# Designing a nanobody against ribosome-binding factor A

The target is ribosome-binding factor A from *Sorangium cellulosum*, whose family helps the small ribosomal subunit mature.

Target sequence: MSGVVKRATRVAERLREDLSNLLRDLRDPRIAGVLVSRVEITDDLQSAKVHVRHEFGAEDAAARRALLKGLEAASGRLRRDVARTMGLRVVPTLRFFYDEGPDAERRIEELLREIKDGSSGERS

Starting nanobody (VHH): EVQLVESGGGLVQPGGSLTLSCAASGFTISNNVLAWYRQAPGKKRELVAGIDPDGDTIYMDSVKGRFTISRDNAKNSVYLQMNSLRAEDTAVYYCAAWSLDDGTDAYWGQGTLVTVSS

Numbering runs sequentially along each chain, with no antibody scheme. The site centres on target P29, a nonpolar ring among the basic residues R27, R30, R65, K69 and R77. At the start, binder V33, A35, L47, I58 and W98 surround this proline, while D52, D54 and D56 in the CDR2 loop form salt bridges with target K69.

All structures and outcomes here are computed, and none has been checked by experiment. Each candidate is compared with the best design so far, called the parent sequence.

## 1. G103L

G103L, in CDR3, gives a poorer predicted binder. The glycine has no stable contact with the target, and the leucine variant cannot be placed reliably, so contacts do not explain the loss. The parent sequence stays.

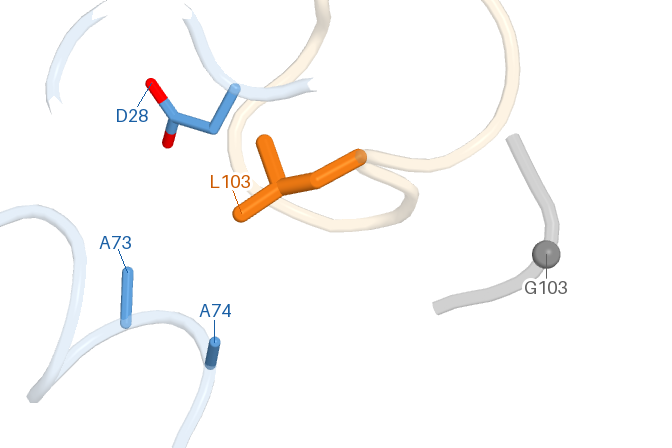
G103L overlaid on the parent pose near target D28, A73 and A74, with the old residue gray, the new one orange and the target blue. These views use one predicted model apiece and draw its polar contacts as dashes; a bond that most other predictions lack is treated as absent in the text.

## 2. I58F+W98L

With I58F in CDR2 and W98L in CDR3, the modelled interaction gets much stronger. Binder F58 keeps the isoleucine's contacts with target P29 and A63 and adds R30 and A66. Binder L98 lies against target D28 and P29, where tryptophan met R27 and P29.

The phenyl ring may fill the space between the proline and the neighbouring helix more fully, and leucine may fit more easily beside the proline, but their contributions cannot be separated. Both changes are carried forward.

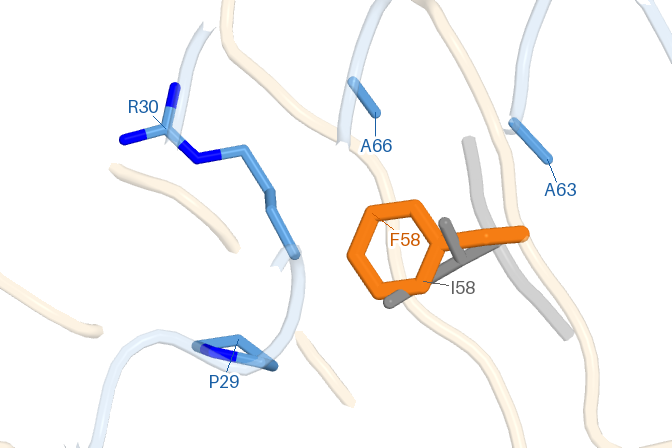
I58F with target P29, R30, A63 and A66.

## 3. D56S

Predicted binding is sharply reduced by D56S in CDR2, and the change is dropped. The aspartate rests against target A62 and R65 and pairs with the charges of R65 and K69. The serine variant has no reliable pose, plausibly because a short, neutral side chain cannot replace those salt bridges.

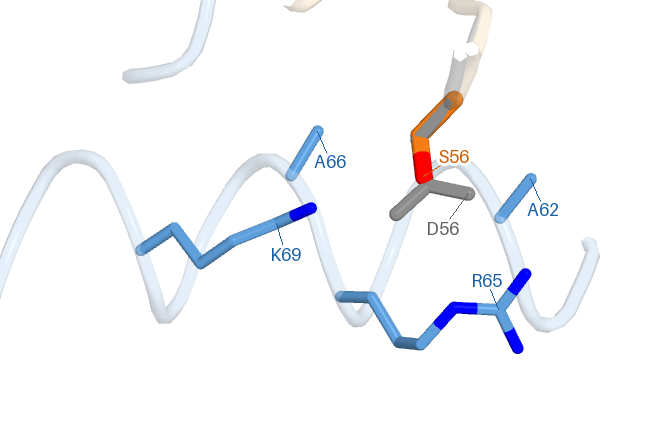
D56S overlaid on the parent pose, with target A62, R65, A66 and K69.

## 4. D56E

The D56E candidate is far less likely to bind, by the model, and is set aside. Glutamate keeps the charge that pairs with target R65 and K69, yet the complex becomes uncertain. Its extra methylene may carry the carboxylate out of position, suggesting that length matters as well as charge.

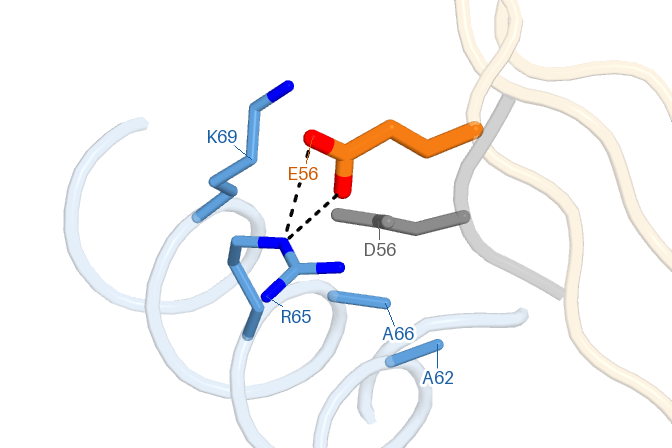
D56E with target A62, R65, A66 and K69.

## 5. A106M

A106M, in CDR3, improves predicted binding. Alanine makes no lasting contact, whereas methionine reaches target P29. Its long, flexible side chain probably extends the nonpolar enclosure around the proline. M106 joins the parent sequence.

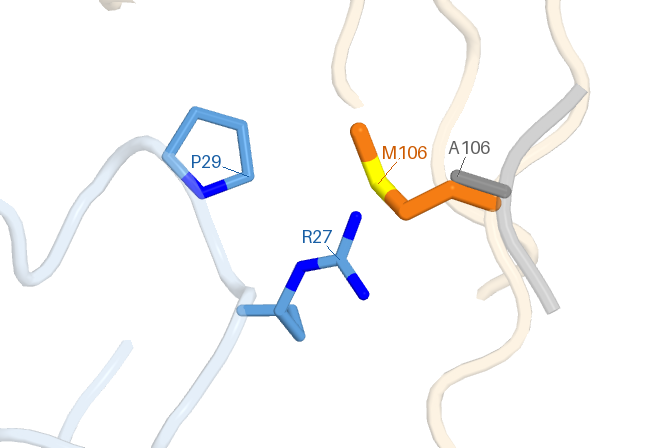
A106M with target R27 and P29.

## 6. D54I

D54I, in CDR2, makes a much poorer predicted binder and is not kept. Isoleucine cannot form the aspartate's salt bridge to target K69, and no dependable pose emerges. That bridge appears to matter even though binder D52 and D56 also engage the lysine.

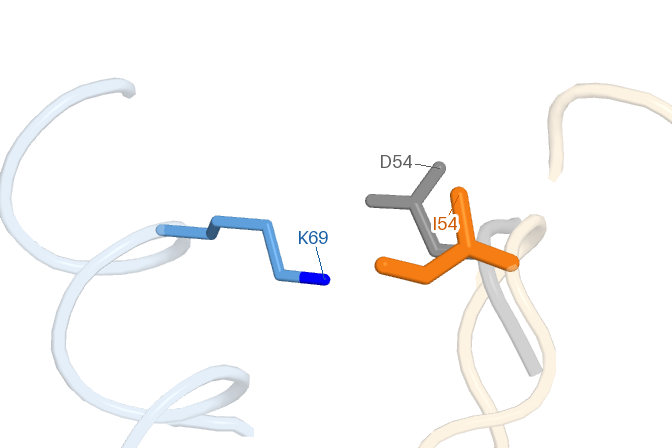
D54I overlaid on the parent pose, with target K69.

## 7. T104D+D105Y

Predicted binding is essentially unchanged by T104D+D105Y in CDR3. Binder T104 only grazes target R77, while D104 forms a salt bridge with it. Position 105 has no consistent partner as either residue. The new bridge brings no net gain in this pairing, so the parent sequence stands.

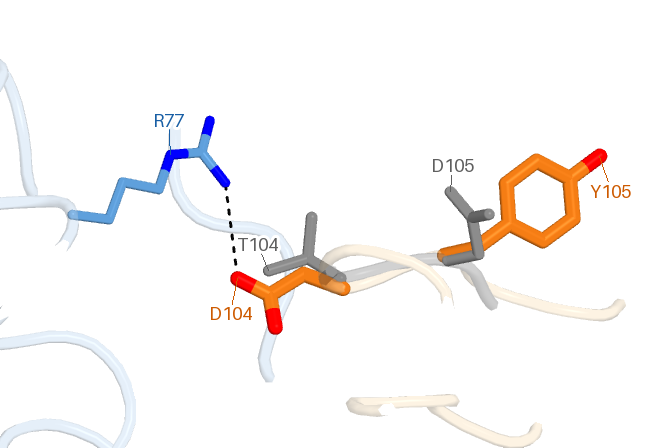
T104D+D105Y with target R77.

## 8. L98F+M106I

The modelled interaction gets weaker with L98F+M106I in CDR3. Binder position 98 keeps target P29 but trades D28 for R27, and position 106 leaves P29 for R27.

The whole pose shifts. Binder D52 gains packing and a salt bridge with target R30, and binder K64 pairs with target D60. Meanwhile, binder A35, D56 and F58 lose their packing against target P29, A62 and A63, respectively. The lost packing may outweigh the added charge pairs. Neither change is kept.

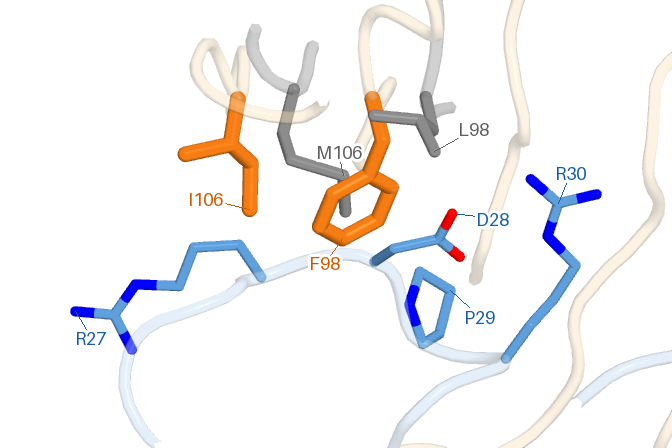
L98F+M106I with target R27, D28, P29 and R30.

## 9. M106E

M106E greatly reduces predicted binding. Glutamate lies against target R27 and forms a salt bridge with it, but gives up methionine's contact with P29. Nonpolar cover for the proline seems worth more here than a charge pair, and methionine stays.

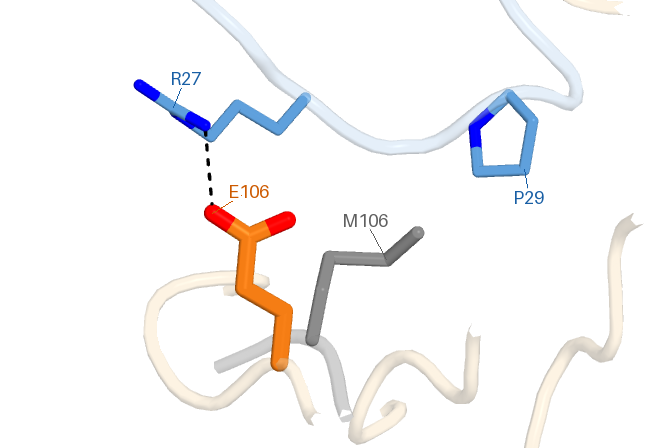
M106E with target R27 and P29.

## 10. D56E+T57R

By the model, D56E+T57R in CDR2 leaves the nanobody much less likely to bind. Binder E56 keeps the salt bridge to target R65 but loses the one to K69, along with the packing against A62 and R65. Binder T57 skims target D60, A62 and A63, and R57 skims only A62.

A new bridge from binder K64 to target D60 does not compensate. Candidate 4 suggests that D56E could account for the loss alone. Both changes are dropped.

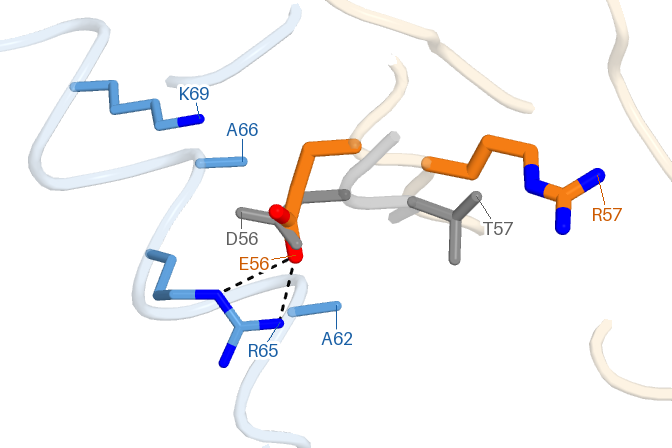
D56E+T57R with target A62, R65, A66 and K69.

## 11. F58W

The F58W candidate is a poorer predicted binder. Tryptophan touches the same target residues as phenylalanine: P29, R30, A63 and A66. Elsewhere, binder T104 settles against target R77, while binder D56 stops packing against target R65. The larger ring may disturb the nearby fit of CDR2 without reaching anything new. F58 is retained.

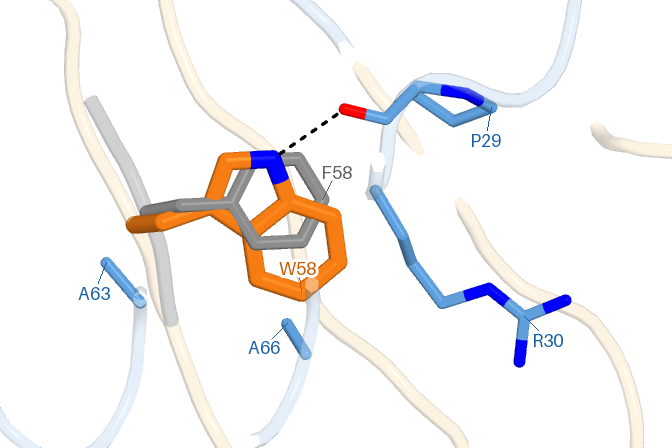
F58W with target P29, R30, A63 and A66.

## 12. D52E+F58V

With D52E+F58V in CDR2, the modelled interaction gets far weaker, and the pair is discarded. In the parent sequence, D52 bridges to target K69 and F58 spans target P29, R30, A63 and A66. The variant has no trustworthy pose. Glutamate may be too long or valine too small, and this candidate cannot tell them apart.

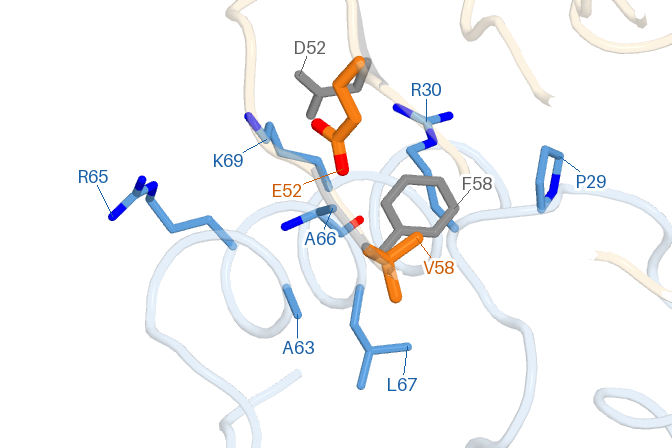
D52E+F58V overlaid on the parent pose, with target residues including P29, R30, A63, A66 and K69.

## 13. M106H

M106H makes binding much less likely, by the model, and is not kept. Methionine rests against target P29, while the histidine variant cannot be positioned with confidence. A rigid, more polar ring is plausibly a poor substitute for a flexible nonpolar chain.

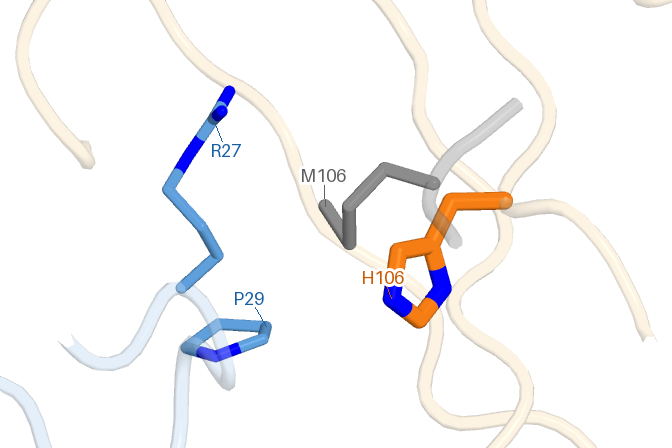
M106H overlaid on the parent pose, with target R27 and P29.

## 14. G103L+T104D

G103L+T104D, in CDR3, gives a better predicted binder. Binder L103 meets target A73, where glycine had no regular partner. Binder D104 turns threonine's glancing contact with target R77 into a salt bridge and adds a backbone hydrogen bond to target R27.

G103L alone reduces predicted binding in the starting design, and T104D is neutral alongside D105Y. The changes may therefore support each other in positioning the loop, although the parent sequence also differs from that of candidate 1. Both are carried forward.

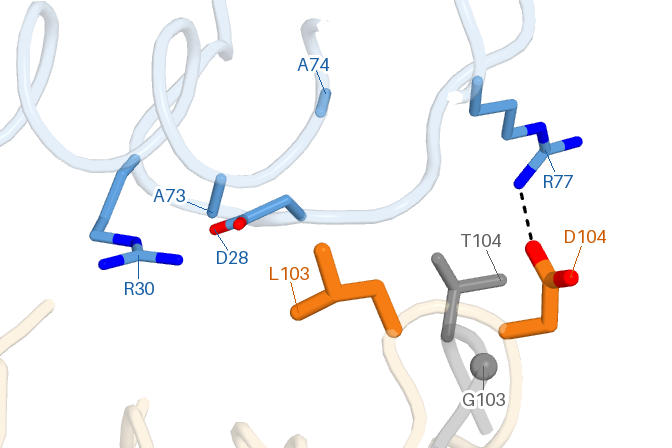
G103L+T104D with target D28, R30, A73, A74 and R77.

## 15. N32Y

N32Y, in CDR1, leaves predicted binding about the same. Neither side chain makes a persistent contact with the target, which probably explains why the added bulk is tolerated. The parent sequence keeps N32.

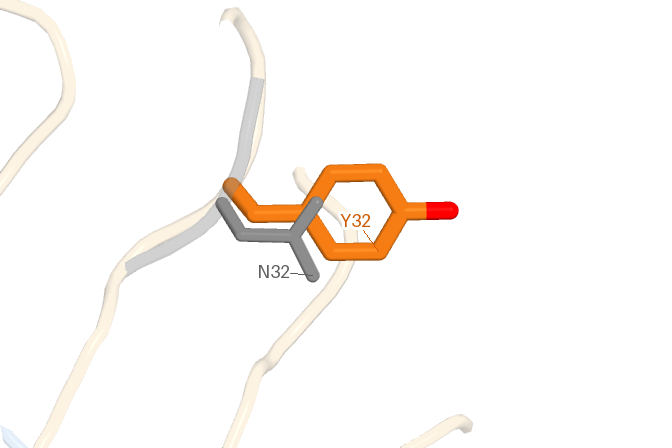
N32Y, with no target residue close enough to be drawn.

## 16. V33Y+D52W

Combining V33Y in CDR1 with D52W in CDR2 yields a far poorer predicted binder. In the parent sequence, V33 sits against target P29 and R30, and D52 pairs with target K69. The variant finds no convincing pose. Crowding by the large rings and loss of the salt bridge are both possible causes, and neither change is kept.

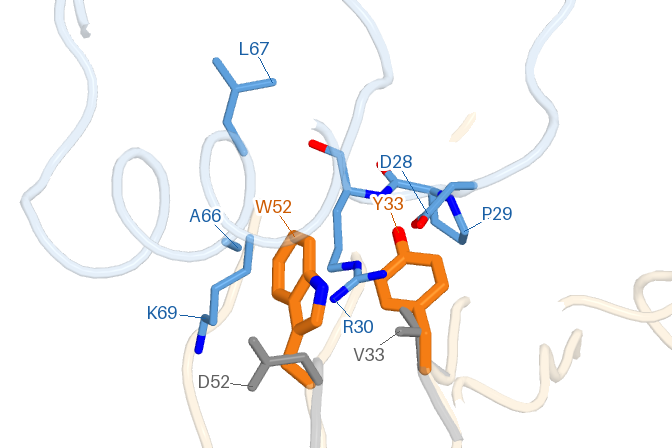
V33Y+D52W overlaid on the parent pose, with target D28, P29, R30, A66, L67 and K69.

## 17. M106E

M106E, now in a parent sequence carrying L103 and D104, weakens the modelled interaction. Methionine here touches both target R27 and P29. Glutamate keeps R27 and forms a salt bridge with it but loses P29, as does binder L98. As in candidate 9, uncovering the proline is the likely cost, so M106 stays.

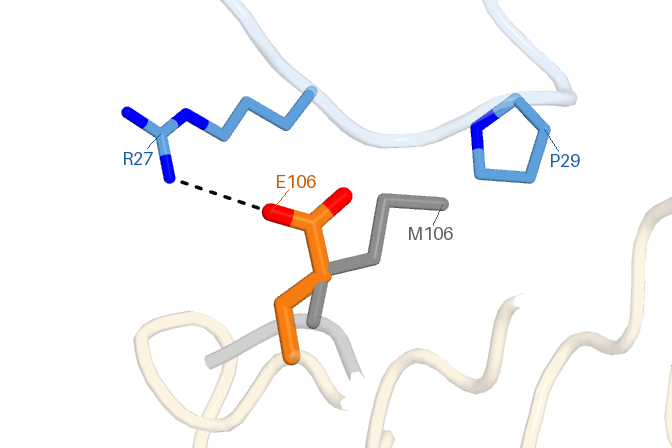
M106E with target R27 and P29.

## The final design

The best design is candidate 14, which carries I58F+W98L+G103L+T104D+A106M. It is a far better predicted binder than the start, and its interface is modelled with confidence.

Final sequence: EVQLVESGGGLVQPGGSLTLSCAASGFTISNNVLAWYRQAPGKKRELVAGIDPDGDTFYMDSVKGRFTISRDNAKNSVYLQMNSLRAEDTAVYYCAALSLDDLDDMYWGQGTLVTVSS

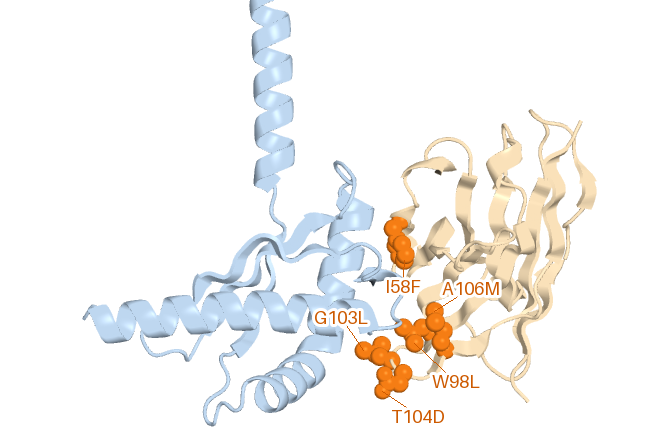
The final complex, with the target pale blue, the binder pale orange and the side chains that differ from the start as orange spheres.

## What this target wants from a binder

The predictions favor a nonpolar enclosure around target P29, built from binder V33, A35, L47, F58, L98 and M106. Phenylalanine at 58 also reaches target A63 and A66, and methionine is the best residue tried at 106.

Beside this core, they favor short acidic side chains: binder D52, D54 and D56 around target K69, with D56 also engaging R65. The evidence is clearest at 54 and 56, since 52 changes only in pairs. In CDR3, they favor L103 and D104 together, with leucine against target A73 and aspartate facing target R77.

The predictions argue against removing the charge at binder 54 or 56, lengthening 56, enlarging 58 to tryptophan, or placing large aromatics at 33 and 52 together. They also disfavor glutamate or histidine at 106, where a new salt bridge does not appear to repay lost packing against the proline.